The target was the DNA translocase FtsK from Marinobacter nauticus, possibly just one domain of it. The site combined helical surface with neighbouring loops, and the binder was a nanobody of 115 residues.

The target sequence was: MASGPDTSAGMPGHGEGEGADPLYFEAVQLVTESRRASISRIQRVFKIGYTRASHLMDELEVNGVVSPADHNGVREVLAPKRAEVTA

The starting nanobody was: QVQLQESGGGLVQPGGSLRLSCAASGSISGFNVLGWYRQPPGKQREWVATISSEGKTYYADSVKGRFAISRDNAKNTVYLQMNDLKPEDTAVYYCNAANYLEASWGQGTQVTVSS

Residues are numbered sequentially along each chain, not by an antibody scheme. Every structure and binding outcome here was computed, and none was measured. Each step made substitutions in the best design so far, which I'll call the reference.

We began with T50F in the binder's CDR2 loop, plus A98T and A103M in CDR3. When these were introduced, predicted binding declined. Neither the start nor the variant could be placed reliably on the target, so there were no contacts to explain the decline, and all three were dropped.

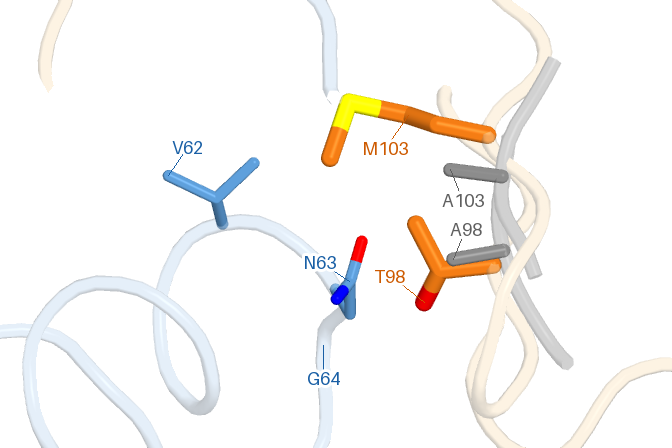
A103M and A98T near target V62, N63 and G64, with old side chains gray, new ones orange and target residues blue. In every panel, a dashed line is a polar contact in that particular model; the description keeps to bonds found in a majority of the models.

The next step combined T50F with Y100V and A103N, and the prediction flagged a possible loss of affinity. Again there was no dependable pose to interpret, and the starting design remained the reference.

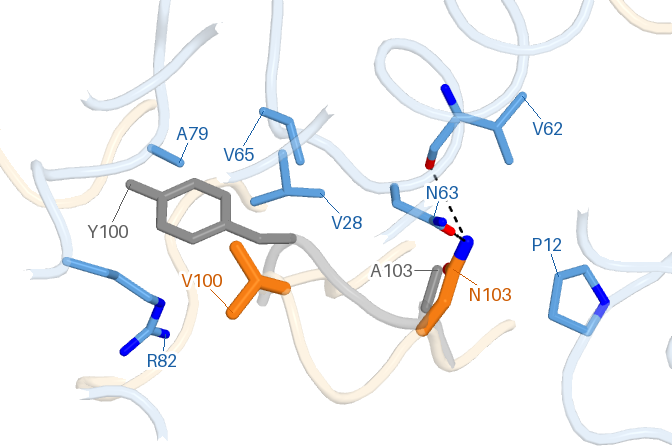
Y100V and A103N, with the binders superposed, near target V28, V62, N63 and A79.

Then came L101W in CDR3, a variant predicted to bind more strongly than the reference. A defined pose now emerged, with the tryptophan against target F25, V28 and V85 and its backbone hydrogen-bonded to target N63. The broad ring probably covered this hydrophobic patch better than leucine could. L101W was carried forward.

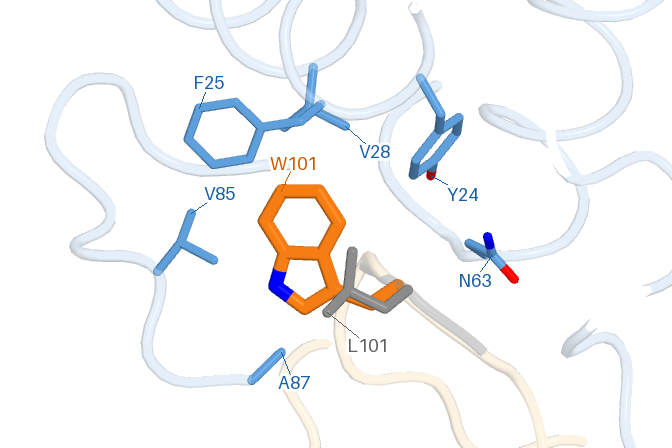
L101W, with the binders superposed, near target F25, V28, N63 and V85.

With A103I added, affinity was expected to fall. The alanine had only grazed target V62 and N63, and with isoleucine the pose became uncertain. Such faint contact offered little explanation, and the reference stood.

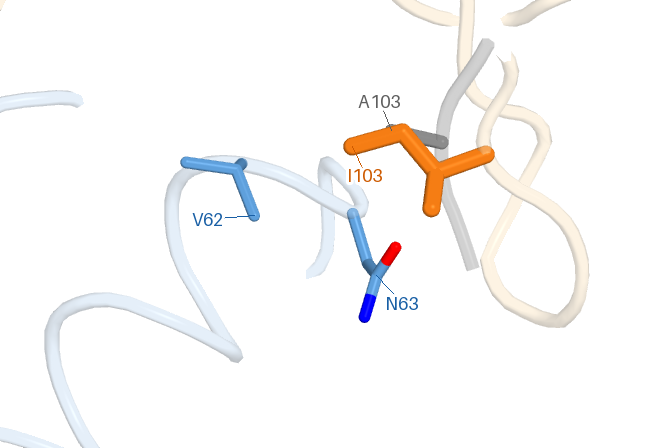
A103I beside target V62 and N63.

For N96S with W101Y, affinity was estimated to be far lower than the reference's. Binder N96 had merely brushed target V62, whereas W101 had covered the hydrophobic patch, and the variant had no reliable placement. It was tempting to blame the smaller ring, but the substitutions were not separated. Both were dropped.

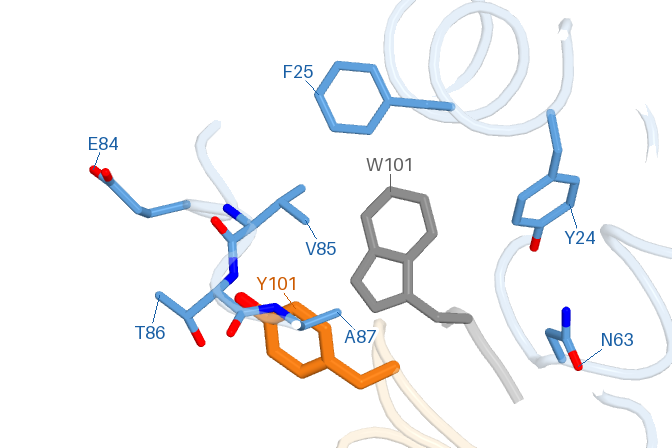
W101Y, with the binders superposed, near target Y24, F25 and V85.

When V33T was introduced in CDR1, predicted binding held steady. Valine had rested on target G64, while threonine, in a shifted pose, met L78 and A79. Binder W47, E54 and Y100 gained packing on target S67, P80 and V28, respectively. Meanwhile, target E76 lost a salt bridge to binder K56 and a hydrogen bond to binder Y58, and target H71 lost its hydrogen bond to binder D61. The exchange apparently balanced out, and the reference was unchanged.

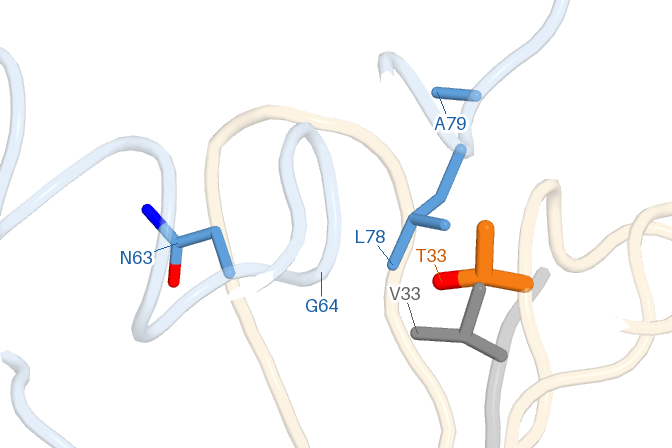
V33T among target G64, L78 and A79.

Y100H, in CDR3, was flagged for a possible loss of predicted affinity. The tyrosine had lain against target G64, V65, A79 and P80, while its backbone hydrogen-bonded to target Y24 and to the backbone of N63. With histidine, the binder no longer settled into a clear position. Perhaps the smaller, more polar ring suited that largely nonpolar surface less well. The tyrosine stayed.

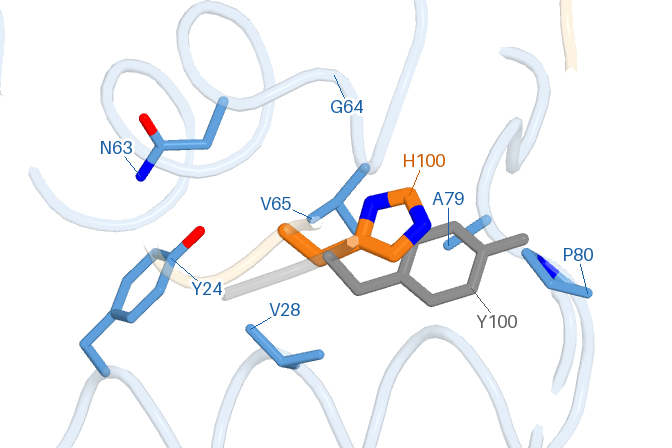
Y100H near target Y24, N63, V65, A79 and P80.

The E102H variant was modelled as binding about as well as the reference. The pose moved, but glutamate and histidine alike only skimmed target N63, suggesting that the negative charge contributed little. The reference kept its glutamate.

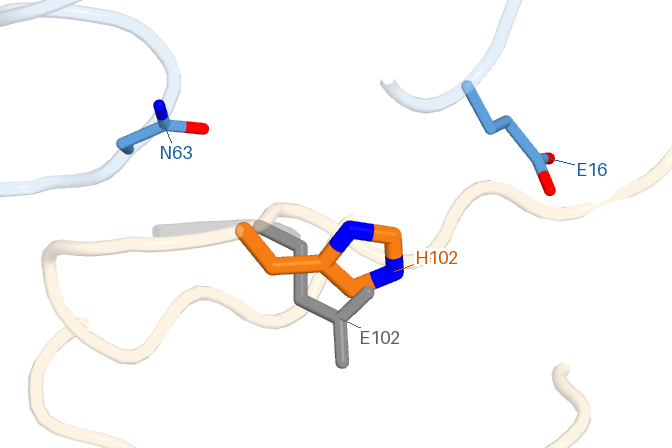
E102H near target E16 and N63.

With S52N and A103I in the binder, affinity was expected to rise. Serine had made no lasting contact, but the longer asparagine hydrogen-bonded to the backbone of target L78 and leaned on P80. Binder I103 hardly reached target V62. The pose shifted, bringing binder N32 against target P80 and binder V33 against L78 and A79, while the polar links to target E76 and H71 disappeared. Because A103I alone had hurt this same reference, the comparison pointed to S52N, whose amide could plausibly reach a backbone group that serine could not. Both substitutions were kept.

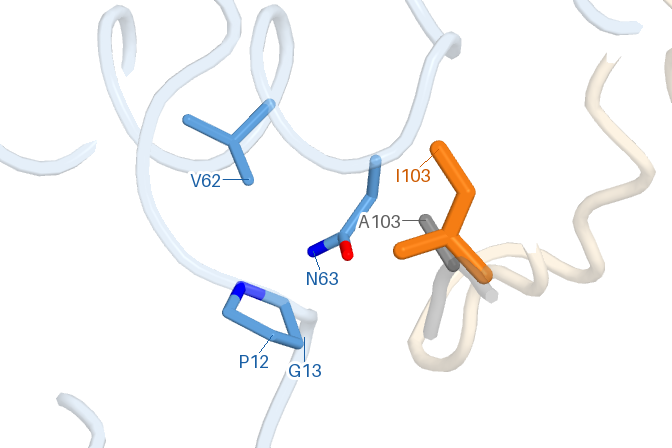
A103I near target P12, G13, V62 and N63.

For T50F with E54L, the estimated affinity was far below that of the reference. Binder T50 had sat against target L78, and binder E54 against target P80, but the variant had no trustworthy pose. A phenyl ring may have crowded a space that fitted threonine, although replacing the charged glutamate could also have mattered. Neither substitution was retained.

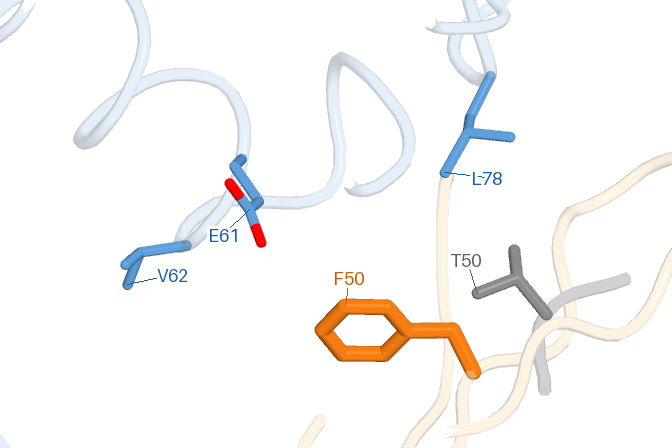
T50F near target E61, V62 and L78.

When Y58F, W101Y and E102S were introduced together, predicted binding improved. Binder F58 touched target E76 and L78 just as tyrosine had, so the hydroxyl seemed dispensable in this pose. Binder W101 had by now been resting on target F25 alone, whereas Y101 met both Y24 and F25 and hydrogen-bonded to target R82. The backbone of binder S102 gained a hydrogen bond to target N63 as that of binder Y100 lost one.

Tyrosine offers a ring with a polar tip, which plausibly suited an aromatic patch bordered by arginine, though no single substitution could take the credit. Notice that W101Y had earlier been part of a large setback, with a different partner and a different reference. This time all three substitutions went forward.

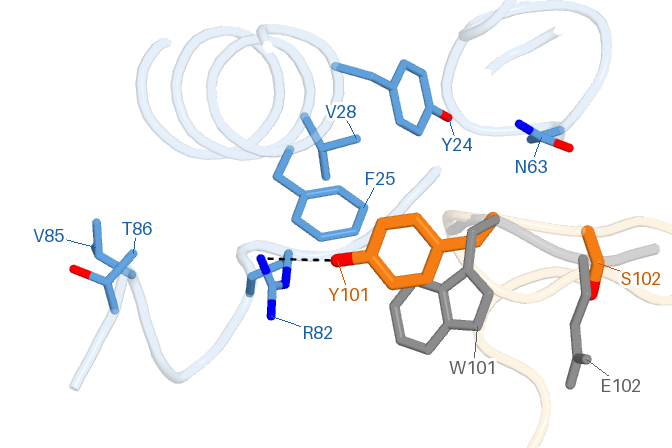
W101Y and E102S near target Y24, F25, N63 and R82.

On I103L, the prediction flagged a possible drop in affinity. Isoleucine had been nestled against target N63 in this reference, and leucine met V62 instead. The two are the same size, so the position of the branch presumably mattered, but this swap of neighbours did not really explain the result. Isoleucine was retained.

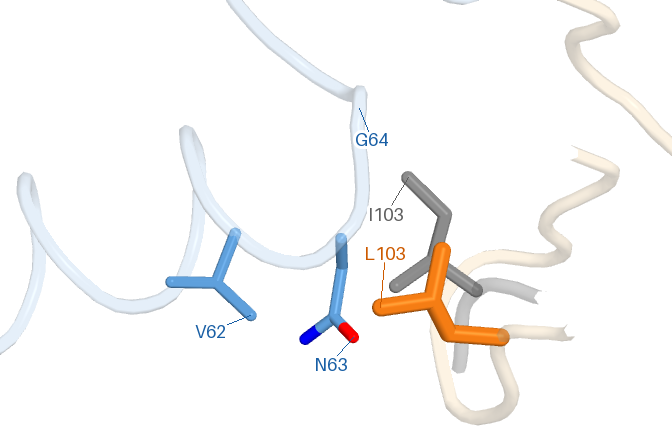
I103L beside target V62, N63 and G64.

The variant with N52K and Y100M was predicted to be a far weaker binder than the reference, and it could not be positioned with any certainty. Binder N52 had held the backbone of target L78 and touched P80. Binder Y100 had packed against target V28, A79 and R82, with hydrogen bonds to Y24 and the backbone of P80. A long, charged lysine probably could not mimic the short amide, and methionine has no hydroxyl to offer. Either might have been responsible, and both were discarded.

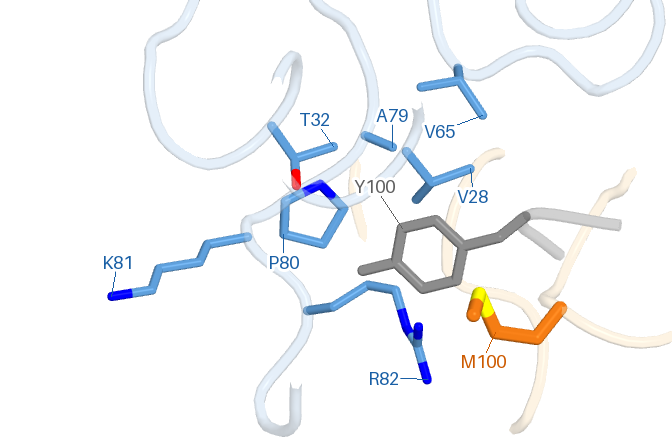
Y100M, with the binders superposed, near target V28, A79, P80 and R82.

With F58W and Y100M together, affinity was expected to fall steeply. Again no clear pose was found. Tryptophan may have been too bulky where phenylalanine had met target E76 and L78. Methionine at 100 was common to this loss and the previous one, which made it a suspect, but it had not been tested alone. The reference stood.

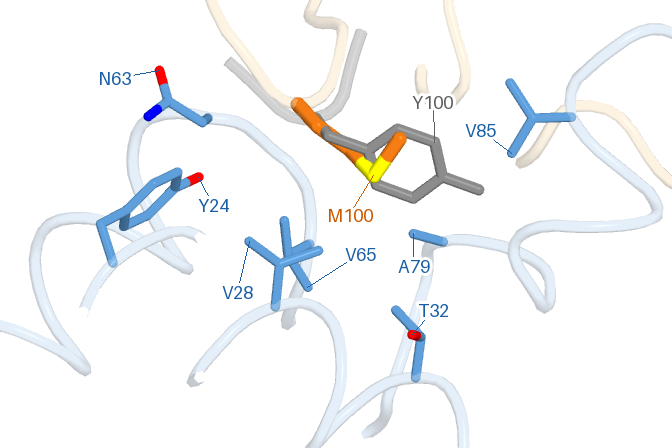
Y100M near target Y24, V28, V65 and A79.

For V33T with Y100N, affinity was estimated to be higher than the reference's. Binder V33 had touched target G64, L78 and A79, and threonine kept only L78. Binder N100 preserved the hydrogen bond from its backbone to target Y24 and sat against V28 and V65, giving up tyrosine's contacts with A79, P80 and R82. The pose shifted, and binder N52 came away from target P80.

So the interface lost contacts, which hardly accounted for a gain. Perhaps the compact asparagine let the loop settle more comfortably. V33T had been neutral on its own, but in an earlier reference, so the credit remained shared. Both were carried forward.

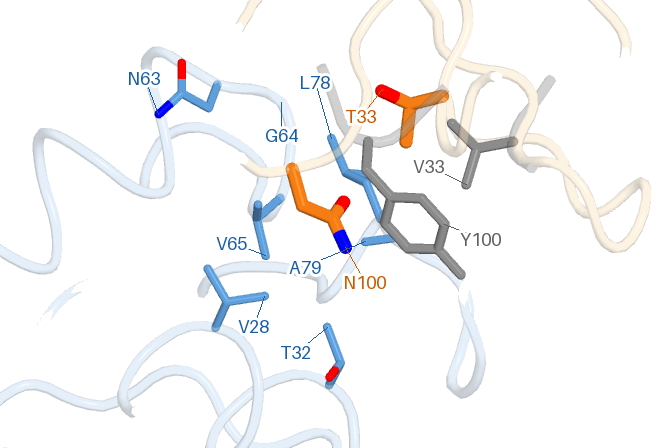
Y100N and V33T near target V28, V65, L78 and A79.

When N100Y and I103A were introduced, returning both positions to their starting residues, predicted binding declined. Tyrosine recovered its contacts with target A79, P80 and R82, while alanine, like isoleucine, scarcely reached target V62 and N63. Binder N52 regained target P80 as binder N32 lost it, and hydrogen bonds to target R82 and N63 returned. Here a richer set of contacts went with a poorer prediction, so they did not explain the outcome. The reference kept N100 and I103.

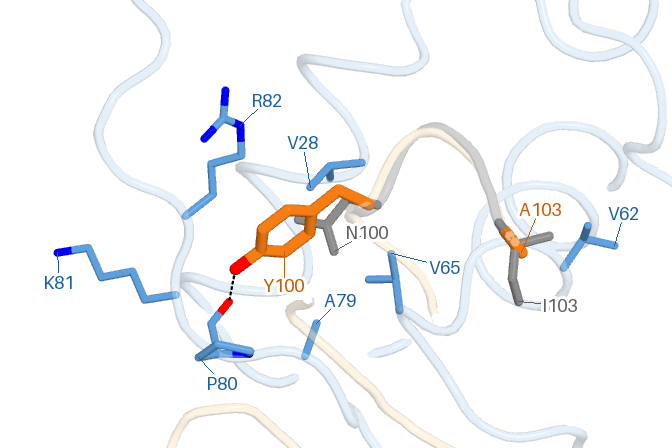
N100Y and I103A near target V28, V62, A79, P80 and R82.

T50I was flagged for a possible large loss of predicted affinity. Threonine had rested against target L78, and with isoleucine the placement became unreliable. You might expect a more hydrophobic residue to suit a leucine neighbour, but the extra bulk or the missing hydroxyl was apparently costly. That agreed with the declines in every variant containing T50F. Threonine stayed.

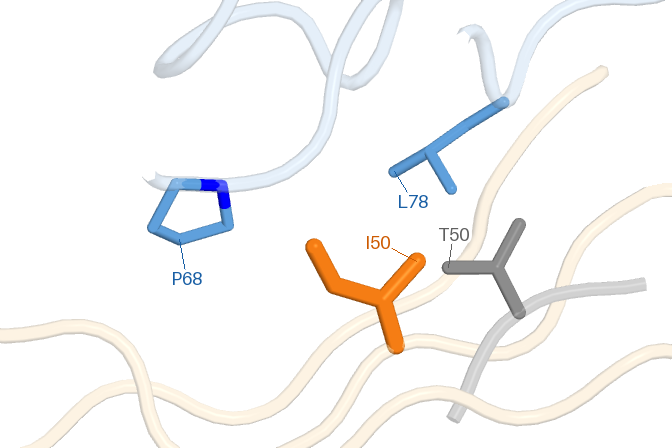
T50I beside target P68 and L78.

The N52H variant was modelled as a far weaker binder than the reference. Asparagine had supplied the hydrogen bond to the backbone of target L78, and with histidine no dependable pose remained. Histidine can form hydrogen bonds too, but its larger, rigid ring probably could not present one with the same geometry. The substitution was dropped.

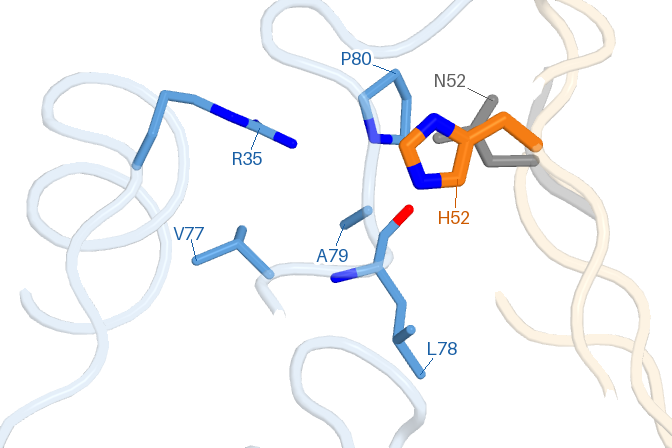
N52H, with the binders superposed, near target V77, L78, A79 and P80.

The best design overall was therefore the one reached with V33T and Y100N. It differed from the start by V33T, S52N, Y58F, Y100N, L101Y, E102S and A103I, and was predicted to bind far better, with a confidently modelled interface.

Its sequence was: QVQLQESGGGLVQPGGSLRLSCAASGSISGFNTLGWYRQPPGKQREWVATINSEGKTFYADSVKGRFAISRDNAKNTVYLQMNDLKPEDTAVYYCNAANNYSISWGQGTQVTVSS

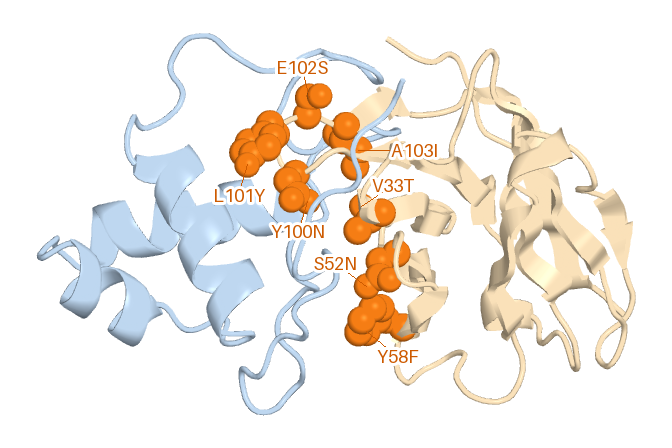
The whole final complex, with the target pale blue, the binder pale orange and the side chains that differ from the start as orange spheres.

So what did this target want from a binder? The predictions favored covering two patches. On the helical patch of target Y24, F25 and V28, they favored an aromatic ring at binder position 101, first tryptophan and eventually tyrosine. Next to it, they favored a compact asparagine at 100, in the company of T33 and I103, with its backbone bonded to target Y24.

On the target loop from E76 to P80, they favored surrounding L78 with binder T33, W47, T50 and F58, while an asparagine at 52 held its backbone and binder N32 and E54 met target P80. Binder R45, in the framework, added a contact with target D6.

The predictions argued against larger hydrophobic residues at 50, histidine at 52 or 100, and leucine at 103. Lysine at 52, leucine at 54, tryptophan at 58 and methionine at 100 also fared poorly, though only in combinations. Throughout, they seemed to favor side chains that fitted the current pose, and extra bulk or extra contacts were no guarantee of a better design.